Designing a minibinder for a Bacillus response regulator aspartate phosphatase

Our target is a response regulator aspartate phosphatase from the Bacillus subtilis group, or possibly one domain of it.

The target sequence is: MLAFNEGKQENPQKAKEFYDKSKQRALKCNDKIVLAKLKMVKGLYLSNDLDLVRETFQFFEETSMYPDMEWYGVYVGDYLSTKNELKGANEFYRKAIDARIKIQRGELLHEI

We start from a minibinder of 76 residues: GLGMSFEEFIENNPDYIAEAIRRLREAEYAAVEREFEELGDLSDEERDRIRQRIGMELLIEMAEEIEEERRRRAAA

This is the structural model for those sequences.
Amino acid sequence: MLAFNEGKQENPQKAKEFYDKSKQRALKCNDKIVLAKLKMVKGLYLSNDLDLVRETFQFFEETSMYPDMEWYGVYVGDYLSTKNELKGANEFYRKAIDARIKIQRGELLHEI
Amino acid sequence: GLGMSFEEFIENNPDYIAEAIRRLREAEYAAVEREFEELGDLSDEERDRIRQRIGMELLIEMAEEIEEERRRRAAA
Repeated sequence: MLAFNEGKQENPQKAKEFYDKSKQRALKCNDKIVLAKLKMVKGLYLSNDLDLVRETFQFFEETSMYPDMEWYGVYVGDYLSTKNELKGANEFYRKAIDARIKIQRGELLHEI
Repeated sequence: GLGMSFEEFIENNPDYIAEAIRRLREAEYAAVEREFEELGDLSDEERDRIRQRIGMELLIEMAEEIEEERRRRAAA
């Protein structure tokens, strides 16, 4: 007899309550992430305000969103490079590199 | 209202923003699935890069829509 059926039958009500709470928490966290990314987009494309972009990266750092820091760091760096804003580009490339290092450290610890 | 910032508009219009986020998620899911079907066997890293690119494209569109709506309501 597979344990899956016994596990489901023993905790049906508690499993549903945990799922519902986890779903609501995930949706609320995801909304904050979207809003933080919108701030970055506004700063980059709508207002030319790198301080807004830095606020989004501070949010990524505070929430340990290092894959996002890596990808968006390269993205912002590339965008600023096309505008010949090389000092700003290097700032965000550095953030992407630092994020990659933290990802690699986390993967090493996880694989032990 | 008068001179309301982008961020203030977002905070003051939660139902509008919730709907915009819902549309963003639906569009992202559809576009990502379309590309995964067209490209075939992809590593997890390749999938993540595609999700991020599509996500960014849709975020830009959403930000432009929100800004246009903000200006439209300020003009009314």

The site lies on the target's helices. It offers the aliphatic side chains of V34, L35, L38, V41 and L46, the aromatic rings of Y45, W71, Y72 and Y75, and charges at D31, K37, K42 and D68. The binder meets it with three helices, the third supplying most of the contact. All structures and binding effects here are computed, and it would take experiments to confirm them.

Does predicted binding go up, go down or stay flat after I21L in the binder? Up. On helix 2, I21 lies against the target's D31 and V34. Leucine keeps both and also reaches L35, perhaps because branching farther from the backbone suits this patch. Nearby, the binder's R25 trades its packing against target N30 for L27. We carry I21L forward.

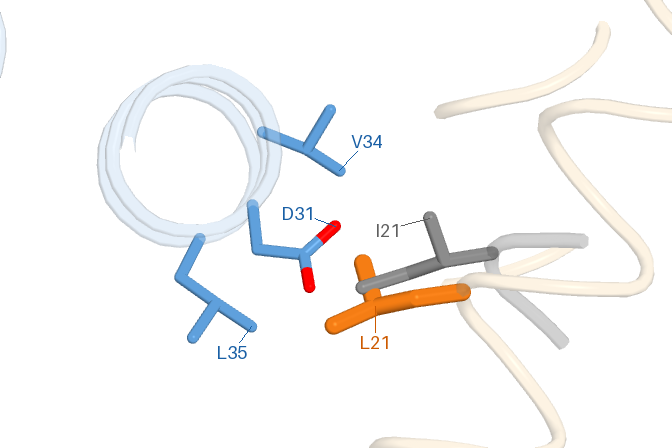
I21L beside target D31, V34 and L35, with the old side chain gray, the new one orange and the target's residues blue. Throughout, dashed lines are the polar contacts of just the one model drawn; the text counts only contacts that most of the models share.

How does the Q52Y mutant bind compared with the best design so far? Much more tightly, by prediction. Q52, on helix 3, rests only against the target's W71. Tyrosine lies against D68, W71 and Y72 and hydrogen bonds to both the side chain and the backbone of D68. A ring with a polar tip seems well matched to aromatic residues next to an acid. We keep Q52Y too.

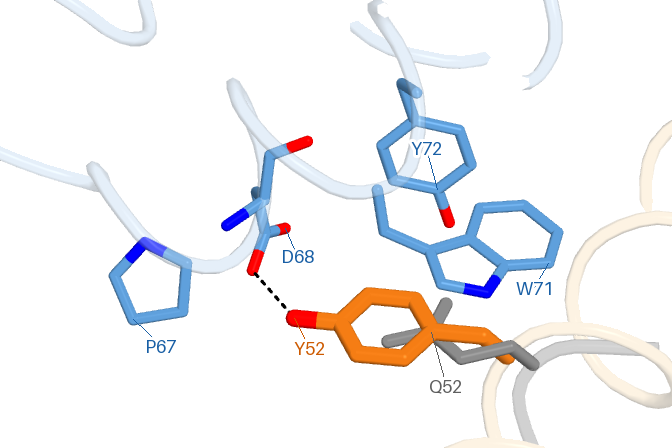
Q52Y with target P67, D68, W71 and Y72.

Is binding preserved with I60L, A63M and E67R together? No, it is predicted to fall sharply. The original helix 3 residues cover the target's V41, Y45 and L46. The mutant cannot be placed reliably on the target, so we have no new contacts to read and cannot blame any one substitution. We keep none of them.

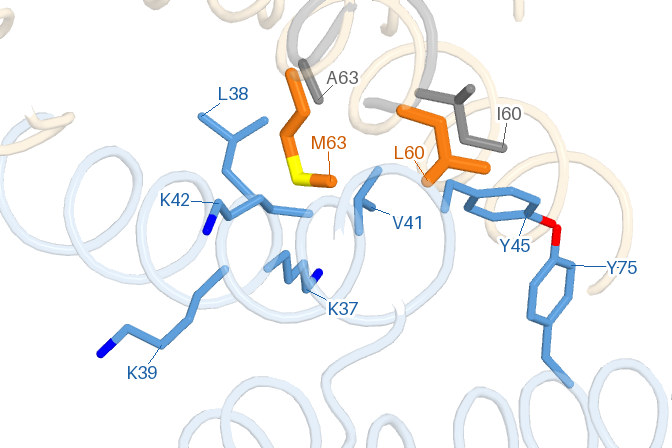
A63M and I60L, overlaid on the earlier design's pose, near target L38, V41, K42 and Y45.

What does Y52L do to predicted affinity? It lowers it. Leucine still touches the target's W71 and Y72, but the packing and hydrogen bonds with D68 disappear. Hydrophobic contact alone apparently does only part of the job, and tyrosine stays.

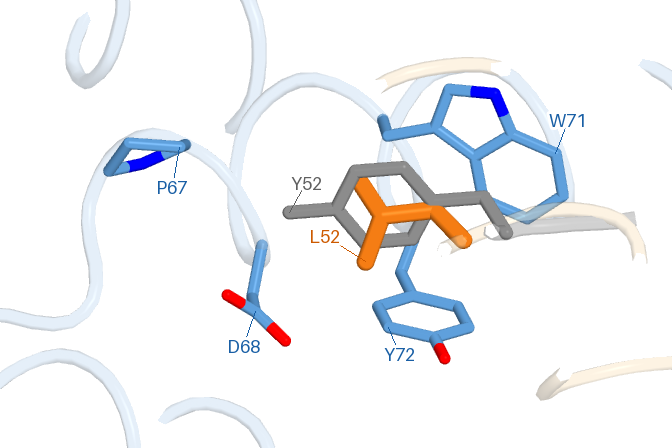
Y52L with target P67, D68, W71 and Y72.

Is the A63L mutant a stronger or a weaker binder than the best design so far? Neither, as it is expected to bind about equally. Alanine on helix 3 touches the target's V41, and leucine adds L38, K42 and L46. Elsewhere, binder E7 gains a salt bridge to target K42, while binder M56 loses target M40. Wider contact need not bring a net gain, and we stay with alanine.

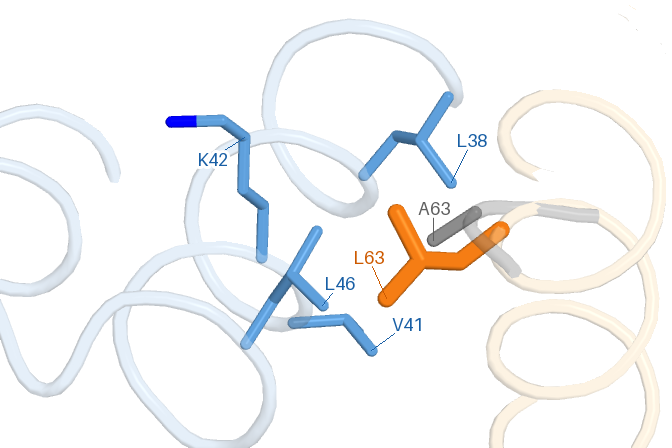
A63L among target L38, V41, K42 and L46.

How does L24I change affinity? It probably leaves it about unchanged, the computation says. L24 on helix 2 leans on the target's V34, whereas isoleucine makes no lasting contact. That contact therefore seems dispensable, but with nothing gained we retain leucine.

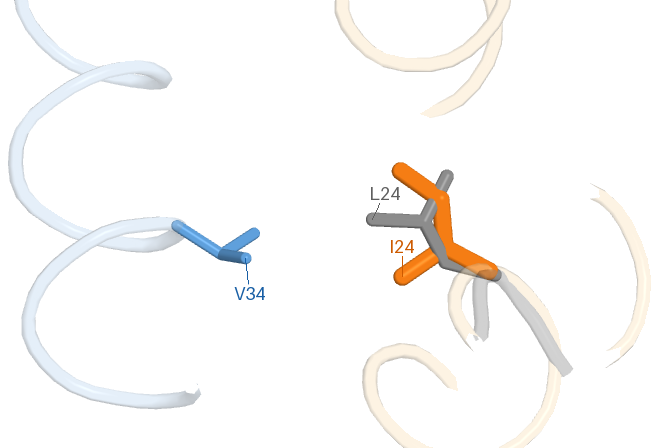
L24I near target V34.

Is predicted binding up, down or flat after I17V, L21M and Y52V? Far down. Beforehand, binder I17 grazes target L35, L21 sits against D31 and V34, and Y52 bonds to D68. Afterward, no dependable pose emerges. Losing the tyrosine is a plausible cause, given Y52L, but the helix 2 substitutions may contribute. All three are dropped.

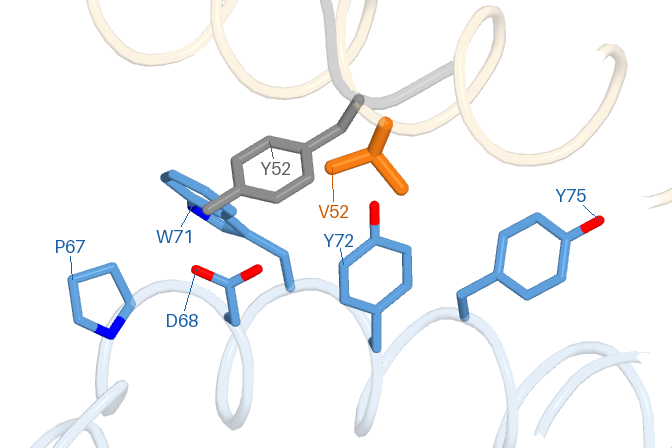
Y52V with target P67, D68, W71, Y72 and Y75.

How does the E7D mutant compare with the best design so far? It is modelled to bind about as well. E7 on helix 1 only brushes the target's K42 and L52. The shorter aspartate keeps the negative charge but has no persistent partner, so there seems to have been little contact to lose. Glutamate remains.

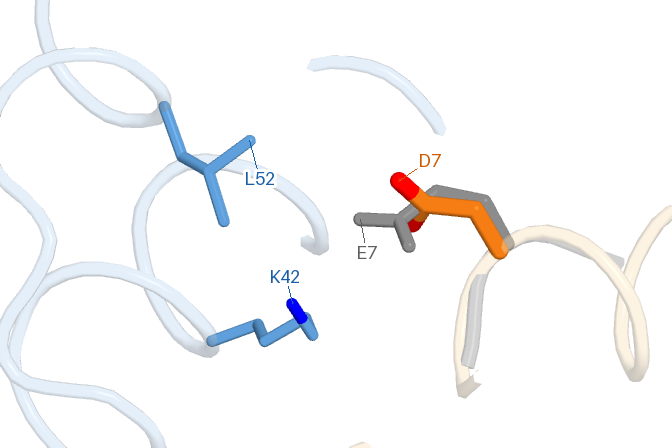
E7D near target K42 and L52.

Does binding survive F6Y, E7S and A63L? No, predicted binding is greatly reduced. Binder F6 normally lies against target K42, with E7 at the fringe and A63 against target V41, but this mutant has no trustworthy placement. Since A63L alone makes little difference, suspicion falls on the helix 1 substitutions or on the combination. We set it aside.

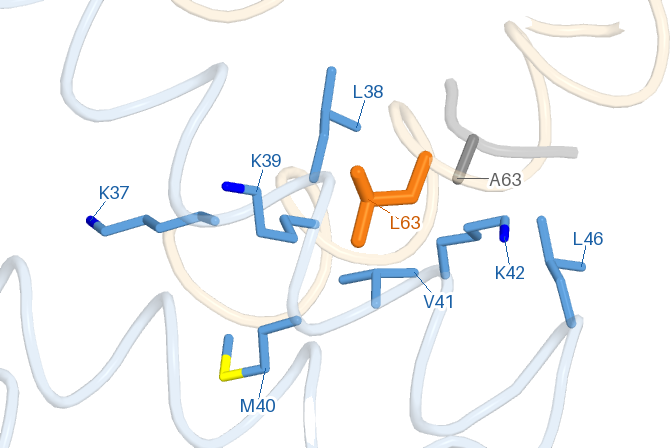
A63L, overlaid on the earlier design's pose, near target L38, V41, K42 and L46.

What does R25I do to affinity? It lowers the computed affinity a great deal. R25 on helix 2 lies against the target's L27 and forms a salt bridge with D31. Isoleucine keeps the L27 contact but cannot pair with an acid, which probably explains the loss. Binder E7 gains a salt bridge to target K42, and Y52 a hydrogen bond to the backbone of target P67, yet these do not compensate. Arginine stays.

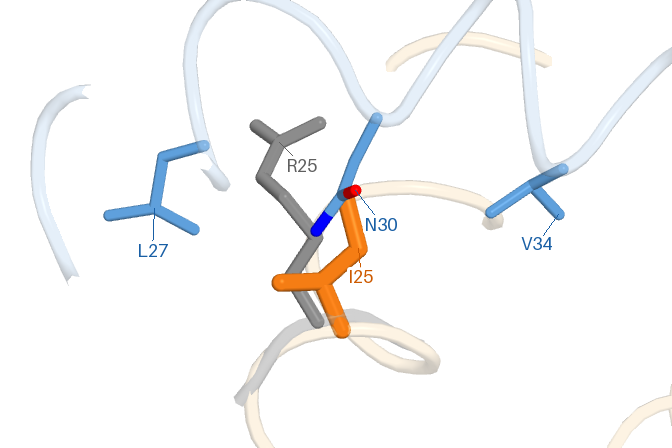
R25I, with the old binder overlaid on the new pose, near target L27, N30 and V34.

Do L21F, R25K and L59M make a stronger binder or a weaker one? A much weaker one, by prediction, and the binder shifts on the target. F21 touches target N30 and V34 instead of D31 and V34. K25, though still positive, holds neither D31 nor L27. M59 on helix 3 keeps target K37 and L38 and adds V41, while binder L24 loses V34 and M56 loses M40. The missing salt bridge echoes R25I, but we cannot separate the three effects. The mutant is discarded.

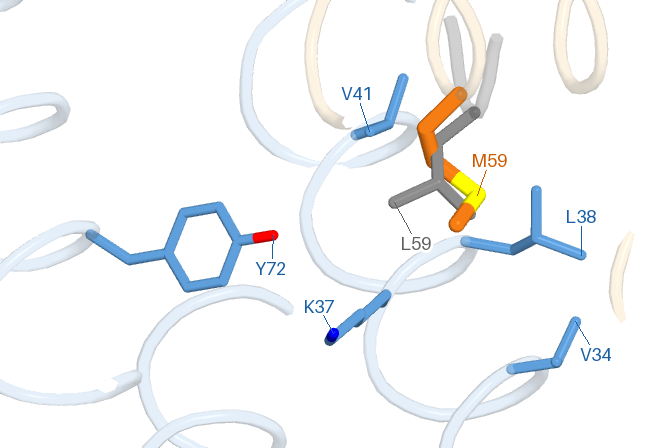
L59M with target V34, K37, L38, V41 and Y72.

How do M56D, L59I and M62L change predicted affinity? They probably lower it steeply. M56 on helix 3 nestles among the target's M40, V41, W71, Y72 and Y75. Aspartate hydrogen bonds to W71 and Y72 but packs only against Y72. Meanwhile I59 keeps target K37 and L38, and L62 keeps L38. A charge in a hydrophobic pocket is the likeliest problem, though M56D is not tested alone. None is adopted.

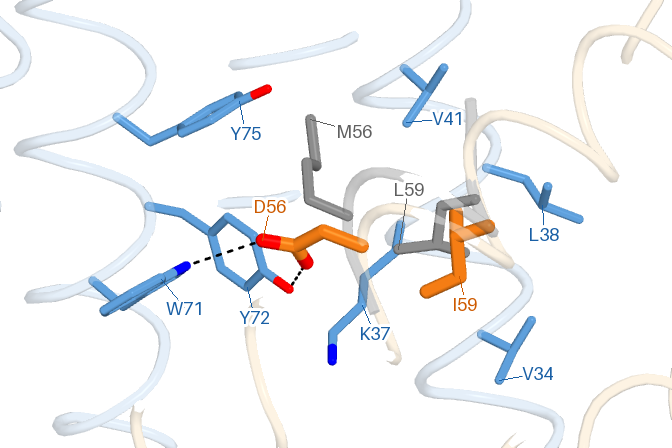
M56D and L59I with target K37, L38, V41, W71, Y72 and Y75.

Up, down or flat: where does binding go after R53Q? Far down, in the prediction. R53 on helix 3 only skims the target's W71, yet with glutamine there the binder finds no convincing pose. The contacts do not explain so large an effect. We keep arginine.

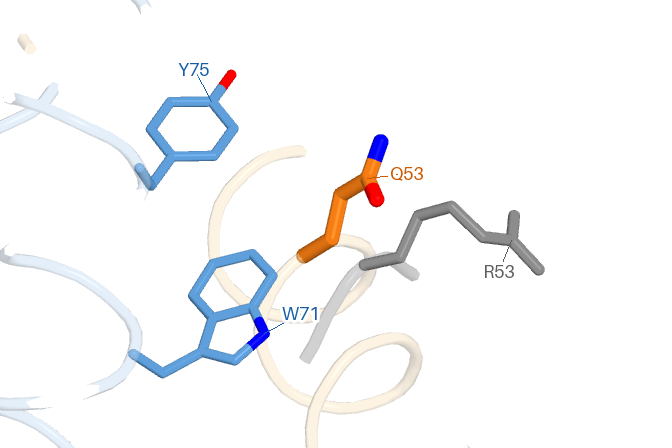
R53Q, overlaid on the earlier design's pose, near target W71 and Y75.

How does the E7R mutant bind relative to the best design so far? It is expected to bind far more weakly, and its position on the target is uncertain. E7 makes only glancing contact with target K42 and L52, and aspartate is tolerated here. Reversing the charge near the target's lysines may cause repulsion, or the longer side chain may not fit. E7 stays.

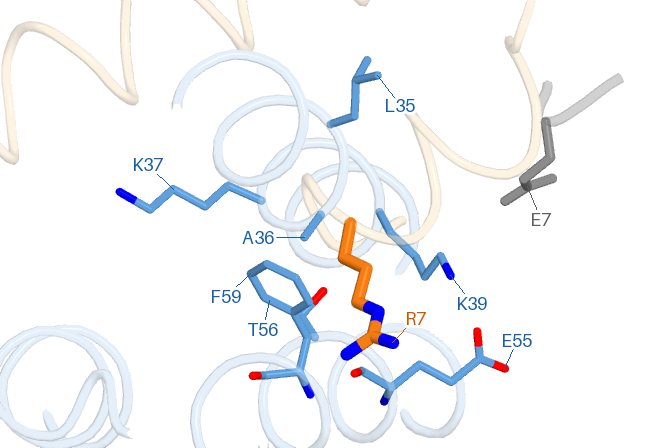
E7R, overlaid on the earlier design's pose, with target L35, K37, K39, E55 and F59.

Is binding preserved with R53M, M56W and M62W? No, modelled binding drops heavily, and no reliable pose remains. Originally, binder R53 sits at the edge of target W71, M56 fills the pocket beside it, and M62 rests on target L38. The tryptophans may be too bulky, but R53Q warns us that losing the arginine could be enough. We take none forward.

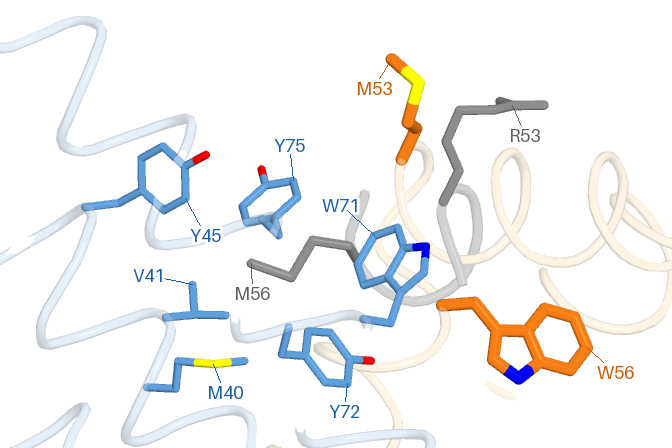
M56W and R53M, overlaid on the earlier design's pose, with target M40, V41, W71, Y72 and Y75.

What does I60F do to predicted affinity? It lowers it. Phenylalanine touches the target's V41 and Y45 just as isoleucine does, but farther along helix 3, A63 loses target V41 and E67 loses target L46. The larger ring may prop that end of the helix away. Isoleucine stays.

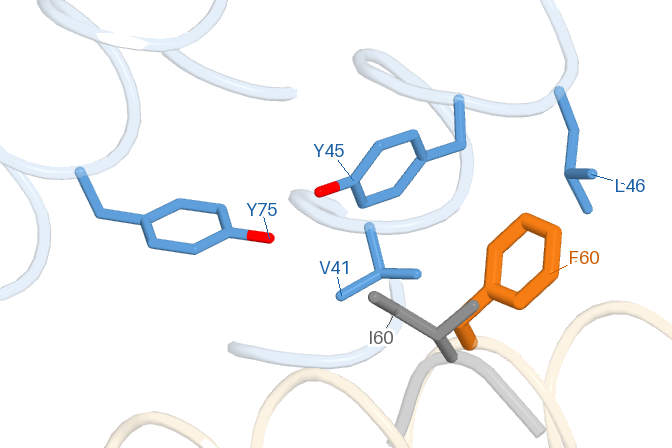
I60F with target V41, Y45, L46 and Y75.

Which better describes the mutant with A20R, M62A and E64R, stronger or weaker? Stronger, as computed. Position 20 on helix 2 has no stable target contact before or after. A62 only grazes target L38, where methionine rested against it, and R64 brushes Y45 as well as the L46 that glutamate brushed. Binder L24 also loosens from target V34. These contacts do not explain the gain. Added positive charge might matter, but no single substitution can take the credit. All three join the best design so far.

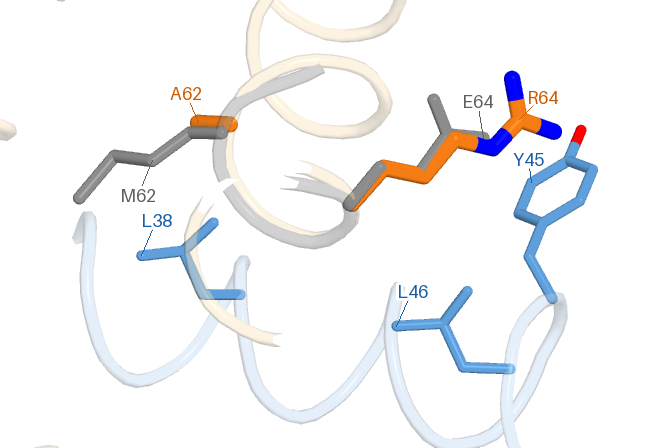
M62A and E64R near target L38, Y45 and L46.

How does Y52W change affinity? It probably lowers it, going by the prediction. Tryptophan covers the target's P67, D68, W71 and Y72 but makes none of tyrosine's hydrogen bonds to D68. Binder R25 also loses target L27, and M56 loses M40. As with leucine, packing seems unable to replace those bonds, so we keep Y52.

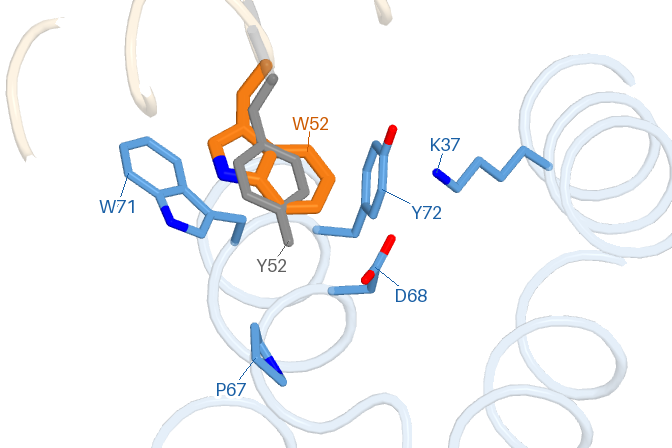
Y52W with target K37, P67, D68, W71 and Y72.

Is predicted binding up, down or flat after L24W? Far down. By now L24 only brushes the target's V34. Tryptophan finds no lasting target contact, and neighboring R25 loses its packing against target L27. Since isoleucine was tolerated earlier, bulk may be disturbing helix 2, though the contacts hardly account for the size of the loss. Leucine stays.

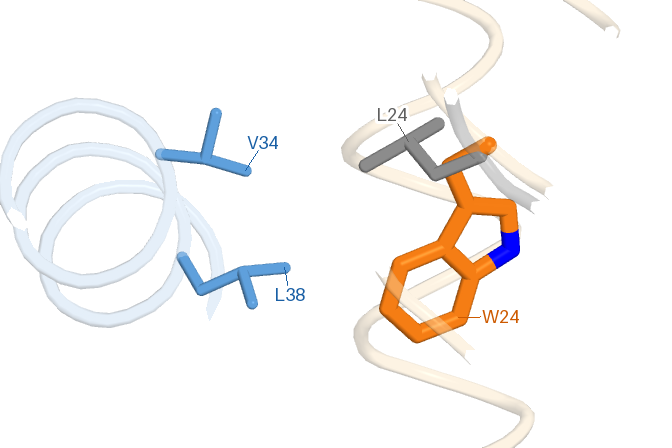
L24W near target V34 and L38.

The best design overall carries A20R, I21L, Q52Y, M62A and E64R. It is predicted to bind far better than the starting design, and its interface is modelled with confidence.

Its sequence is: GLGMSFEEFIENNPDYIAERLRRLREAEYAAVEREFEELGDLSDEERDRIRYRIGMELLIEAAREIEEERRRRAAA

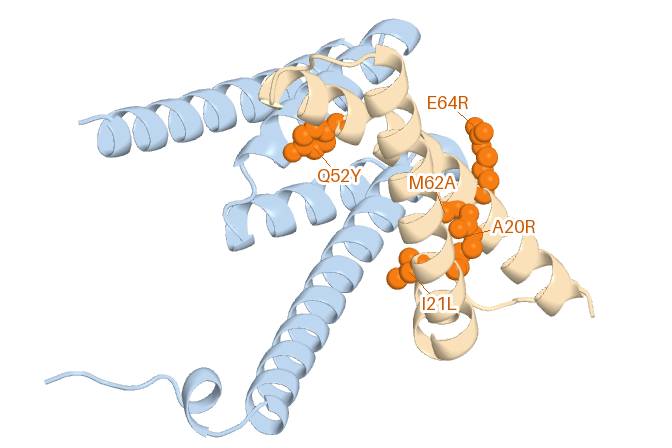
The whole final complex, with the target pale blue, the binder pale orange and the side chains that differ from the start as orange spheres.

So what does this target want from a binder? On helix 3, the predictions favor tyrosine at 52, whose ring meets target W71 and Y72 while it hydrogen bonds to D68. They favor keeping the flexible, hydrophobic M56 in the adjacent pocket and the aliphatic L59 and I60 over target K37, L38, V41 and Y45. On helix 2, they favor leucine at 21 against target V34 and L35, and arginine at 25 paired with D31. Binder F6, I10, A63 and E67 complete the interface. At the margins, the predictions prefer an acid at 7, arginine at 53, and R20, A62 and R64 as a set.

They argue against giving up the bonds to target D31 or D68, putting arginine at binder position 7, or placing large rings at 24 or 60. Charge or extra bulk at 56 also looks unfavorable, although that evidence comes only from combined substitutions.